Biochemist: The target is Cmr5, a type III-B CRISPR/RAMP module-associated protein from the TACK group.
Target sequence: MPILSARKRKALKPVSILARYCFFGNYAAAEKLFNEVSGEFNVDGNWGVGVMLAVKGMIMAGREGDKSTFYWRCINADLKELKEIRDGLAKDLSRDTISDLESGFLNAWIVIVDEFIKIVRERSSRN
Starting design: MKVEEMSLRDLKAYFLKVFMGILEGEEIDKEEVVEAAREYVKKMKKDKTIETEMFYYMVLHILKKLGLEDVAEELES

The two are predicted to dock like this:
Amino acid sequence: MPILSARKRKALKPVSILARYCFFGNYAAAEKLFNEVSGEFNVDGNWGVGVMLAVKGMIMAGREGDKSTFYWRCINADLKELKEIRDGLAKDLSRDTISDLESGFLNAWIVIVDEFIKIVRERSSRN
Amino acid sequence: MKVEEMSLRDLKAYFLKVFMGILEGEEIDKEEVVEAAREYVKKMKKDKTIETEMFYYMVLHILKKLGLEDVAEELES
Repeated sequence: MPILSARKRKALKPVSILARYCFFGNYAAAEKLFNEVSGEFNVDGNWGVGVMLAVKGMIMAGREGDKSTFYWRCINADLKELKEIRDGLAKDLSRDTISDLESGFLNAWIVIVDEFIKIVRERSSRN
Repeated sequence: MKVEEMSLRDLKAYFLKVFMGILEGEEIDKEEVVEAAREYVKKMKKDKTIETEMFYYMVLHILKKLGLEDVAEELES
């Protein structure tokens, strides 16, 4: 996992909250929160743009219900699949030359998938 | 640069910019997008990373947002 600056870590904090709203289908709340905090993604130029694209893409895919999106690929995944997705994204983030735009995009998606893992684990730990 | 000369990385960057353009309501060159989408699907066959799969879904989503469902269906087959 790449080491993130304090500014980048702070910018990613709202992403897990937004992902949680989306996971439970509360896209109106996600959209409202996004509009209130979108300025917090304005860090490191294209890196912050990448974060914003992932978040806006997630909310749009969820609201539209188009199953041919990565968001729904993740929503429909079980815990094992989510962990594989998360690990794959982390590996992709750490390989070869990566642009700031791609880095922000992947970092945001890792946070999103991590939040989904937390939720699925909580629900799966019954009994 | 010609689409066929674009690396897989170049194509991923291209589609991120197209996606941003769609979200901001910009006019999108549909012919160029179709050409890029066909090249992406061709080149992704050599790279089976999660990121490459993610961008494949992004390509399909972009095509559908642009009203190019027939192209998206073709590329899924």
Everything here is computed, not measured: the structures are predicted, and each effect on binding is a call based on how a structure prediction model rates the interface.

The first step makes three substitutions: lysine in place of Leu16, methionine in place of Ile50 and arginine in place of Lys64. Leu16, on the binder's helix 1, lies against the target's Leu101, Glu102 and Phe105. On helix 3, Ile50 sits among Phe70, Ile85, Gly88 and Leu89, with its backbone hydrogen-bonded to Asp92, and Lys64 pairs with Asp66 and Ser68. What happens?

Structural biologist: Computed binding drops sharply, and the model no longer places the binder with confidence, so there are no new contacts to read. One plausible reason is that Lys16 brings a charge to a spot lined by Leu101 and Phe105, but the three substitutions can't be separated. The starting design remains the baseline.

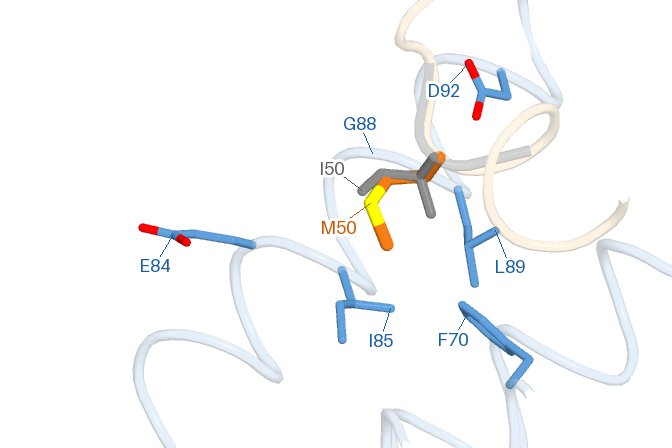
Methionine (orange) in place of Ile50 (gray), laid onto the earlier design's pose, with the target's Phe70, Glu84, Ile85, Gly88, Leu89 and Asp92 in blue. The close-ups each come from a single predicted structure, whose polar contacts are dashed; the text goes by what most predictions agree on, which may be fewer bonds.

Biochemist: Next, methionine in place of Leu23 and phenylalanine in place of Lys65. Leu23, on helix 1, touches the target's Lys56 and Met60; Lys65, on helix 3, forms a salt bridge with Glu64.

Structural biologist: Computed binding goes down. Met23 shifts to Leu53 and Lys56, while Phe65 finds no lasting partner on the target. Phenylalanine has no charge to offer Glu64, which may be part of the cost. The baseline stays as it is.

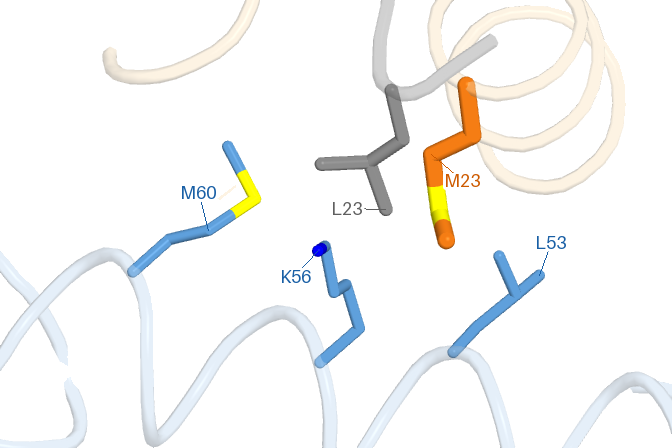
Methionine in place of Leu23, near the target's Leu53, Lys56 and Met60.

Biochemist: The following step puts phenylalanine in place of Met20 and leucine in place of His61. Met20 rests on the target's Val49 and Leu53 from helix 1. His61, on helix 3, touches Ala61 and Thr69 and hydrogen-bonds to Glu64.

Structural biologist: A sharp fall in computed binding, again without a trustworthy placement of the binder. Leucine can't replace the histidine's hydrogen bond to Glu64, which probably hurts, though the bulkier Phe20 could be equally to blame. Neither substitution is kept.

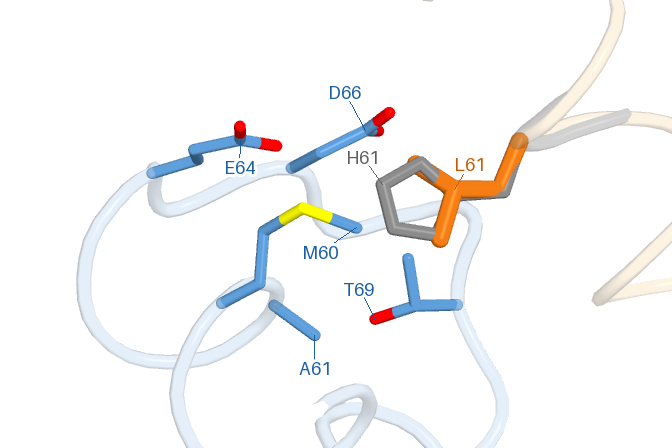
Leucine in place of His61, laid onto the earlier design's pose, with the target's Met60, Ala61, Glu64, Asp66 and Thr69.

Biochemist: Now leucine in place of Lys12, phenylalanine in place of Tyr57 and valine in place of Met58. Lys12 only grazes the target's Glu102. Tyr57 spans Ser68, Thr69, Phe70 and Arg73, and Met58 sits on Phe105.

Structural biologist: Computed binding goes down. Phe57 keeps Ser68, Thr69 and Phe70 but loses Arg73; Val58 hardly reaches Phe105; Leu12 does no more than the lysine did. The shorter valine likely explains the weaker contact with Phe105, but the step doesn't show which substitution matters most. The baseline is unchanged.

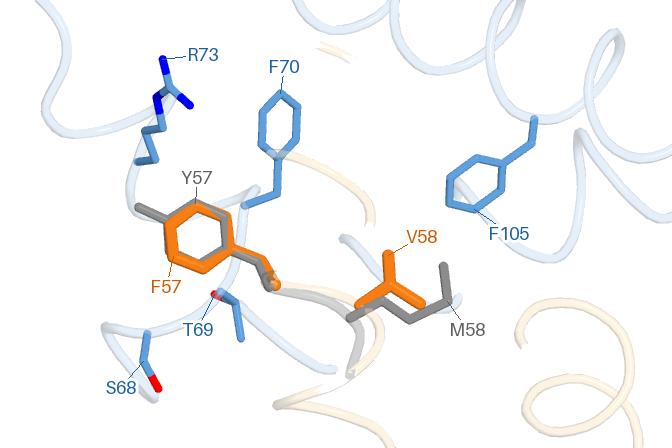
Phenylalanine in place of Tyr57 and valine in place of Met58, with the target's Ser68, Thr69, Phe70, Arg73 and Phe105.

Biochemist: Then methionine in place of Leu16, glutamine in place of Glu53 and asparagine in place of Lys64. Leu16 has its Leu101, Glu102 and Phe105 contacts, Glu53 a salt bridge with the target's Arg73, and Lys64 its link to Asp66 and Ser68.

Structural biologist: Computed binding hardly moves. Met16 touches Leu53, Leu101 and Phe105, Gln53 makes only slight contact with Arg73, and Asn64 hydrogen-bonds to Asp66. Met16 is still nonpolar, which may help the set hold level despite two lost salt bridges. With no gain, the baseline stands.

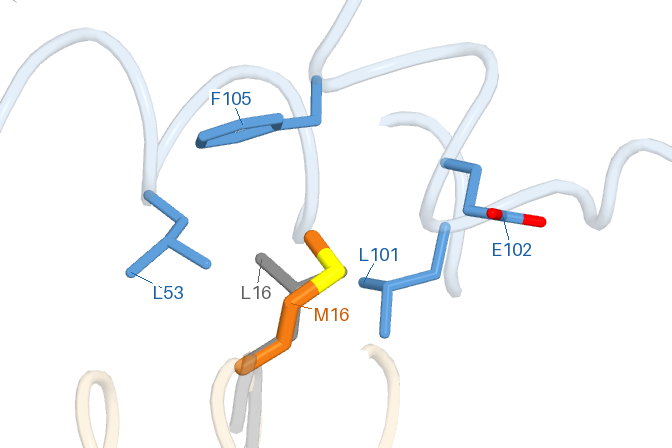
Methionine in place of Leu16, with the target's Leu53, Leu101, Glu102 and Phe105.

Biochemist: What about methionine in place of Tyr57, with glutamine in place of Lys65? The tyrosine covers the target's Ser68, Thr69, Phe70 and Arg73; the lysine pairs with Glu64.

Structural biologist: Here computed binding falls steeply, and the model offers no reliable arrangement of the two chains. Methionine lacks the aromatic ring that tyrosine sets beside Phe70, a likely but unproven cause given the paired substitution. Both are dropped.

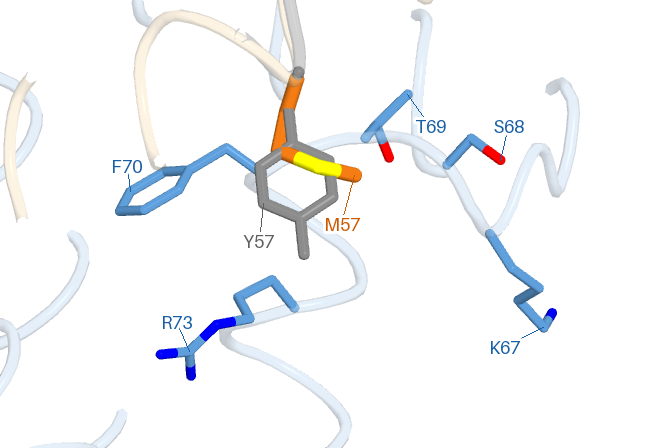
Methionine in place of Tyr57, laid onto the earlier design's pose, with the target's Lys67, Ser68, Thr69, Phe70 and Arg73.

Biochemist: The next step combines leucine in place of Lys12, which skims Glu102, with isoleucine in place of Leu16, which touches Leu101, Glu102 and Phe105.

Structural biologist: Computed binding is much lower. Ile16 meets the target's Leu53 and Leu101 but no longer Glu102 or Phe105, and Leu12 gains nothing. Isoleucine is as greasy as leucine, so its different shape may be the trouble; Leu12, which gives up a positive charge near Glu102, may share the blame. The baseline carries on.

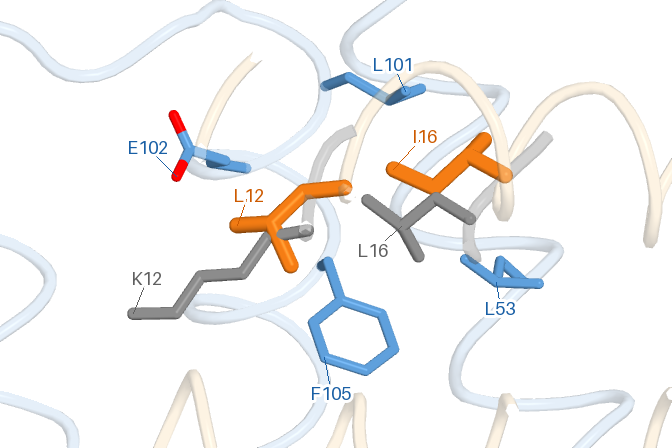
Isoleucine in place of Leu16 and leucine in place of Lys12, with the target's Leu53, Leu101, Glu102 and Phe105.

Biochemist: Tyrosine in place of Phe55 and leucine in place of Glu76 come next. Phe55 lies on the target's Phe105; Glu76, on helix 4, lightly meets Ser68.

Structural biologist: Computed binding plunges. Yet Tyr55 still lies on Phe105, and Leu76 loses only a marginal contact. Ile50's backbone hydrogen bond to Asp92 also disappears, but the contacts don't really account for so large a drop. The baseline keeps Phe55 and Glu76.

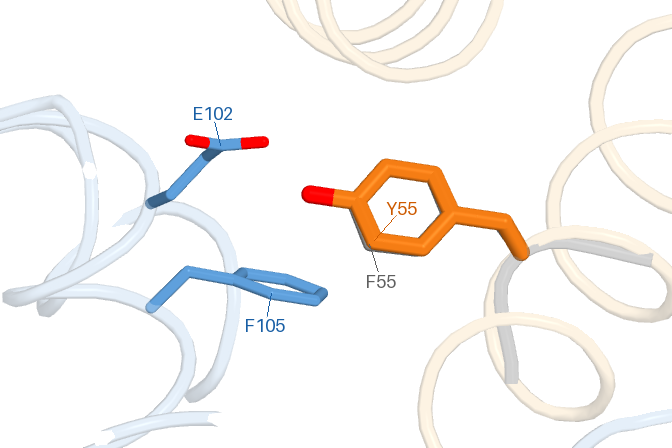
Tyrosine in place of Phe55, with the target's Glu102 and Phe105.

Biochemist: Now methionine in place of Leu16, isoleucine in place of Glu51 and serine in place of Leu60. Glu51, on helix 3, hydrogen-bonds to the target's Asp92 through its backbone, touches Asp92 and Leu106, and has Glu102's like charge nearby. Leu60 makes slight contact with Ser68.

Structural biologist: Computed binding falls a long way. Ile51 keeps the backbone hydrogen bond and adds Phe105, Met16 adds Leu53, and Ser60 touches nothing steadily. More greasy contact doesn't rescue the design; losing the acid at 51 may matter, but three substitutions came together. None is retained.

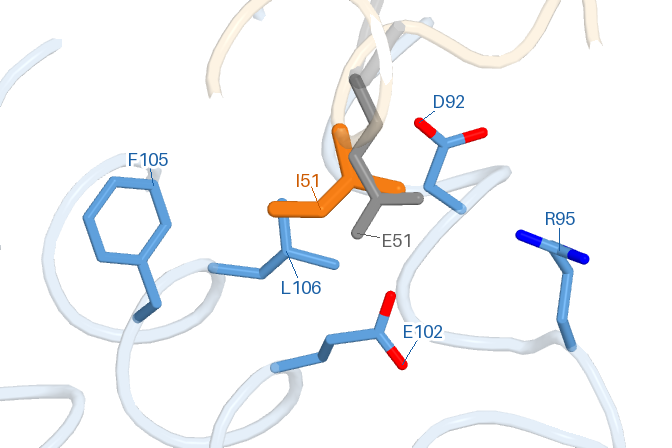
Isoleucine in place of Glu51, with the target's Asp92, Arg95, Glu102, Phe105 and Leu106.

Biochemist: Position 51 changes again, to leucine, alongside tyrosine in place of Phe19. That phenylalanine, on helix 1, lies against the target's Gly57 and Met60.

Structural biologist: Another large loss in computed binding. Leu51 keeps its backbone hydrogen bond and its contacts with Asp92 and Leu106, and Tyr19 even adds Leu53. What is missing is Glu51's negative charge, a possible reason, though Tyr19 can't be cleared. The baseline holds.

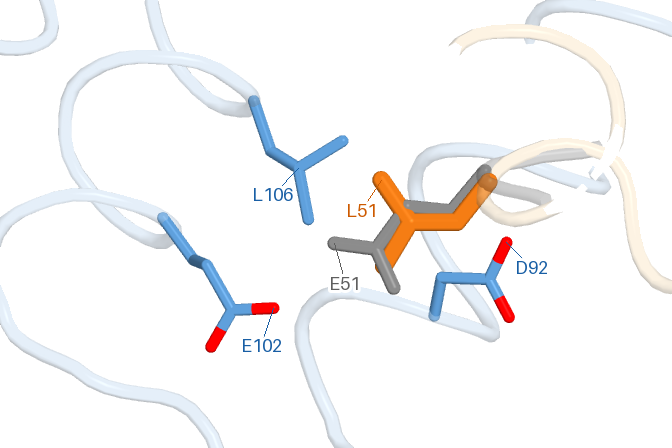
Leucine in place of Glu51, with the target's Asp92, Glu102 and Leu106.

Biochemist: Next, aspartate in place of Glu51, with lysine in place of Met20, the residue on Val49 and Leu53.

Structural biologist: Computed binding is about level with the baseline. Asp51 retains the backbone hydrogen bond and the contacts with Asp92 and Leu106; Lys20 still rests on Val49 and Leu53. Aspartate preserves the acid's charge, which fits the result. Level isn't better, so neither is adopted.

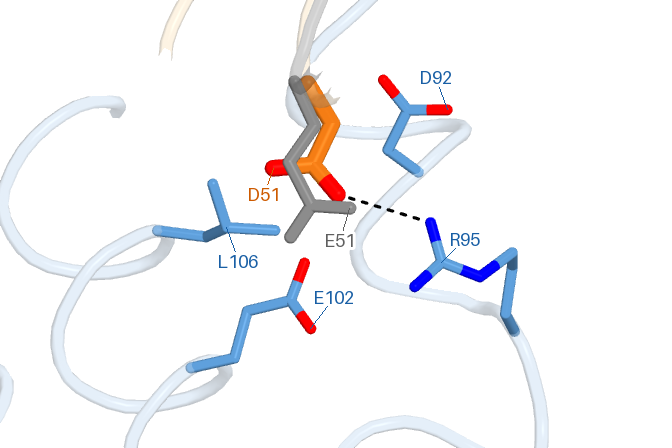
Aspartate in place of Glu51, with the target's Asp92, Arg95, Glu102 and Leu106.

Biochemist: Then glutamine in place of Leu23, which touches Lys56 and Met60, and lysine in place of Glu53, the salt-bridge partner of Arg73.

Structural biologist: Computed binding collapses, and no dependable interface is predicted. Lys53 would set a positive charge near the target's positive Arg73, a probable problem; the polar Gln23 may add to it. The baseline is still the starting design.

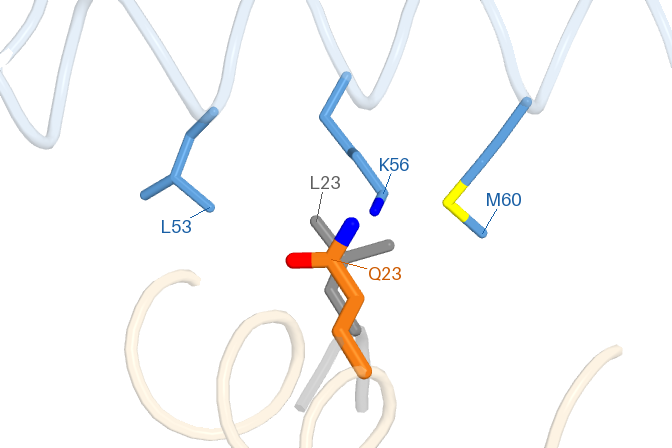
Glutamine in place of Leu23, with the target's Leu53, Lys56 and Met60.

Biochemist: The next step uses glutamate in place of Ala13 and methionine in place of Ile50. Ala13, on helix 1, has no steady contact with the target; Ile50 has the Phe70, Ile85, Gly88 and Leu89 contacts and the backbone bond to Asp92.

Structural biologist: Computed binding goes up. Glu13 hydrogen-bonds to Ser99 and touches Leu101, despite Glu102's like charge nearby. Met50 keeps everything except Phe70. The new polar contact at 13 is a reasonable explanation, but the pair isn't separated. Both substitutions enter the baseline.

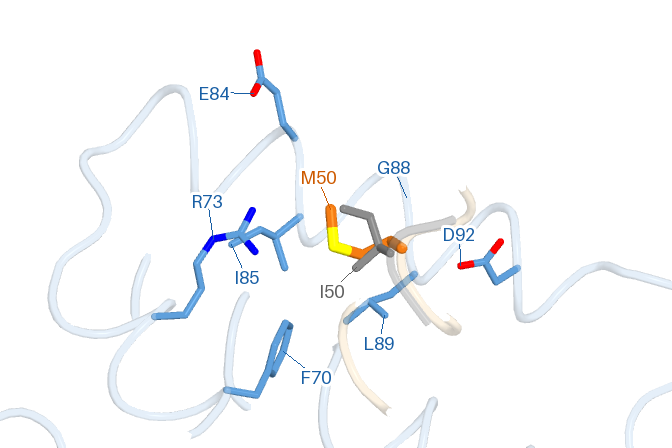
Methionine in place of Ile50, with the target's Phe70, Arg73, Glu84, Ile85, Gly88, Leu89 and Asp92.

Biochemist: On that baseline, serine replaces Glu13, phenylalanine replaces Leu23 and glutamate replaces Lys65. Lys65 now touches Met60 as well as pairing with Glu64.

Structural biologist: Computed binding drops sharply. Ser13 loses touch with the target, Phe23 adds Leu53 to Lys56 and Met60, and Glu65 stays on Met60 but faces Glu64. Two negative charges there should repel, a likely contributor among three changes. Glu13, Leu23 and Lys65 remain.

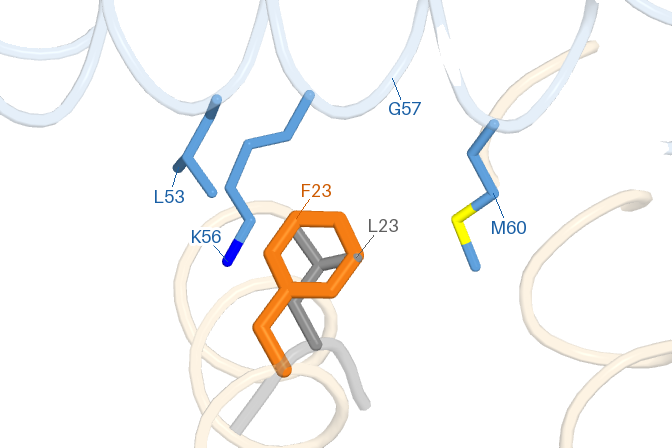
Phenylalanine in place of Leu23, with the target's Leu53, Lys56, Gly57 and Met60.

Biochemist: Methionine in place of Leu23 returns, this time with valine in place of Phe55, the residue on Phe105.

Structural biologist: Computed binding goes down. Met23 reaches Leu53, Lys56 and Met60, but Val55 has no steady contact. Valine is smaller and has no ring to set against Phe105, which probably costs something. The baseline is untouched.

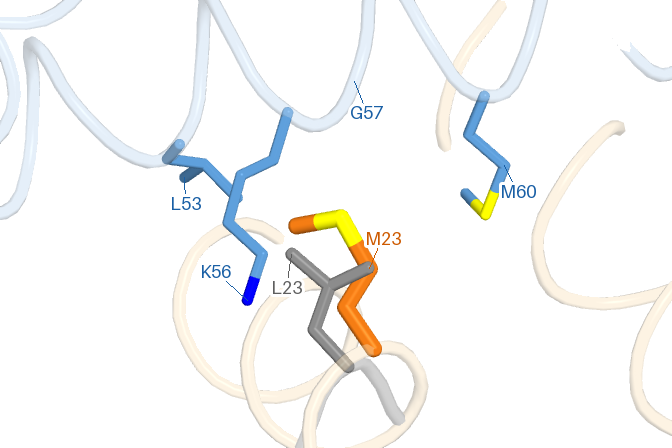
Methionine in place of Leu23, with the target's Leu53, Lys56, Gly57 and Met60.

Biochemist: Now aspartate in place of Glu13 and arginine in place of Lys65. Glu13 has its Ser99 and Leu101 contacts, and Lys65 its Met60 and Glu64 contacts.

Structural biologist: No real change in computed binding. Asp13 keeps the hydrogen bond to Ser99 but not Leu101, and Arg65 keeps both of the lysine's contacts. Each replacement preserves the charge, which may be why the result is flat. The baseline retains Glu13 and Lys65.

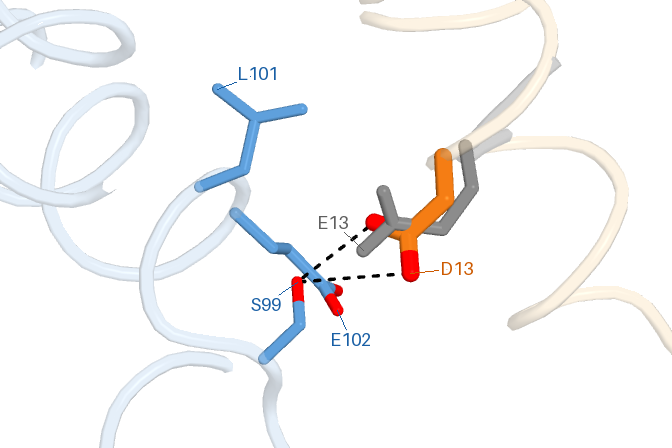
Aspartate in place of Glu13, with the target's Ser99, Leu101 and Glu102.

Biochemist: Next come arginine in place of Lys12, valine in place of Leu23 and glutamine in place of Lys65. Lys12 just reaches Glu102, Leu23 touches Lys56 and Met60, and Lys65 contacts Met60 and Glu64.

Structural biologist: Computed binding goes up. Arg12 forms a salt bridge with Glu102, though Arg95's like charge is close. Val23 touches Met52 and Lys56, and Gln65 stays on Met60 while hydrogen-bonding to Glu64. The firmer charge pairing at 12 is a likely help, but the three aren't tested apart. All are carried forward.

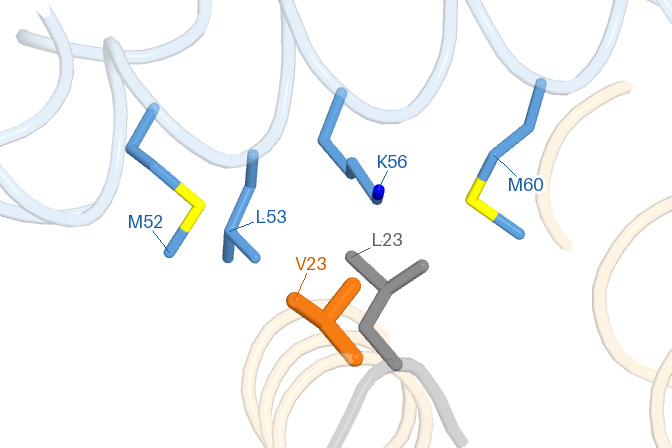
Valine in place of Leu23, with the target's Met52, Leu53, Lys56 and Met60.

Biochemist: Which design is best overall?

Structural biologist: This one, with Arg12, Glu13, Val23, Met50 and Gln65. Its computed binding is better than the starting design's.
Final design: MKVEEMSLRDLREYFLKVFMGIVEGEEIDKEEVVEAAREYVKKMKKDKTMETEMFYYMVLHILKQLGLEDVAEELES

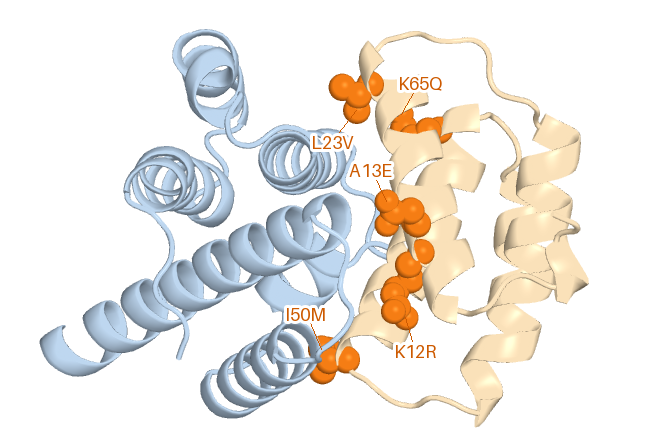
The whole final complex, target pale blue and binder pale orange, with side chains that differ from the start as orange spheres.

Biochemist: So what does this target want from a binder?

Structural biologist: The predictions favor a greasy core with charges matched around it. On helix 1, keep Leu16 against Leu101 and Phe105: methionine there is level in one combination and much worse in another, while isoleucine and lysine appear only in steep losses. Position 23 does best as valine, in company; methionine, phenylalanine and glutamine all sit in weaker designs. Arginine at 12 suits Glu102, and an acid at 13 suits Ser99.

On helix 3, Met50 and the never-altered Met54 fill the nonpolar surface around Leu89. Keep Phe55 and Tyr57 aromatic, but not interchangeable: the predictions disfavor tyrosine at 55 and phenylalanine at 57, each tested with other changes. Position 51 favors an acid over isoleucine or leucine. At 53, avoid lysine near Arg73; glutamine seems tolerated. At 65, facing Glu64, lysine, arginine or glutamine can serve, whereas glutamate and phenylalanine appear only in losing combinations. Most of these substitutions were tested in groups, so they're leads to test one at a time, not rules.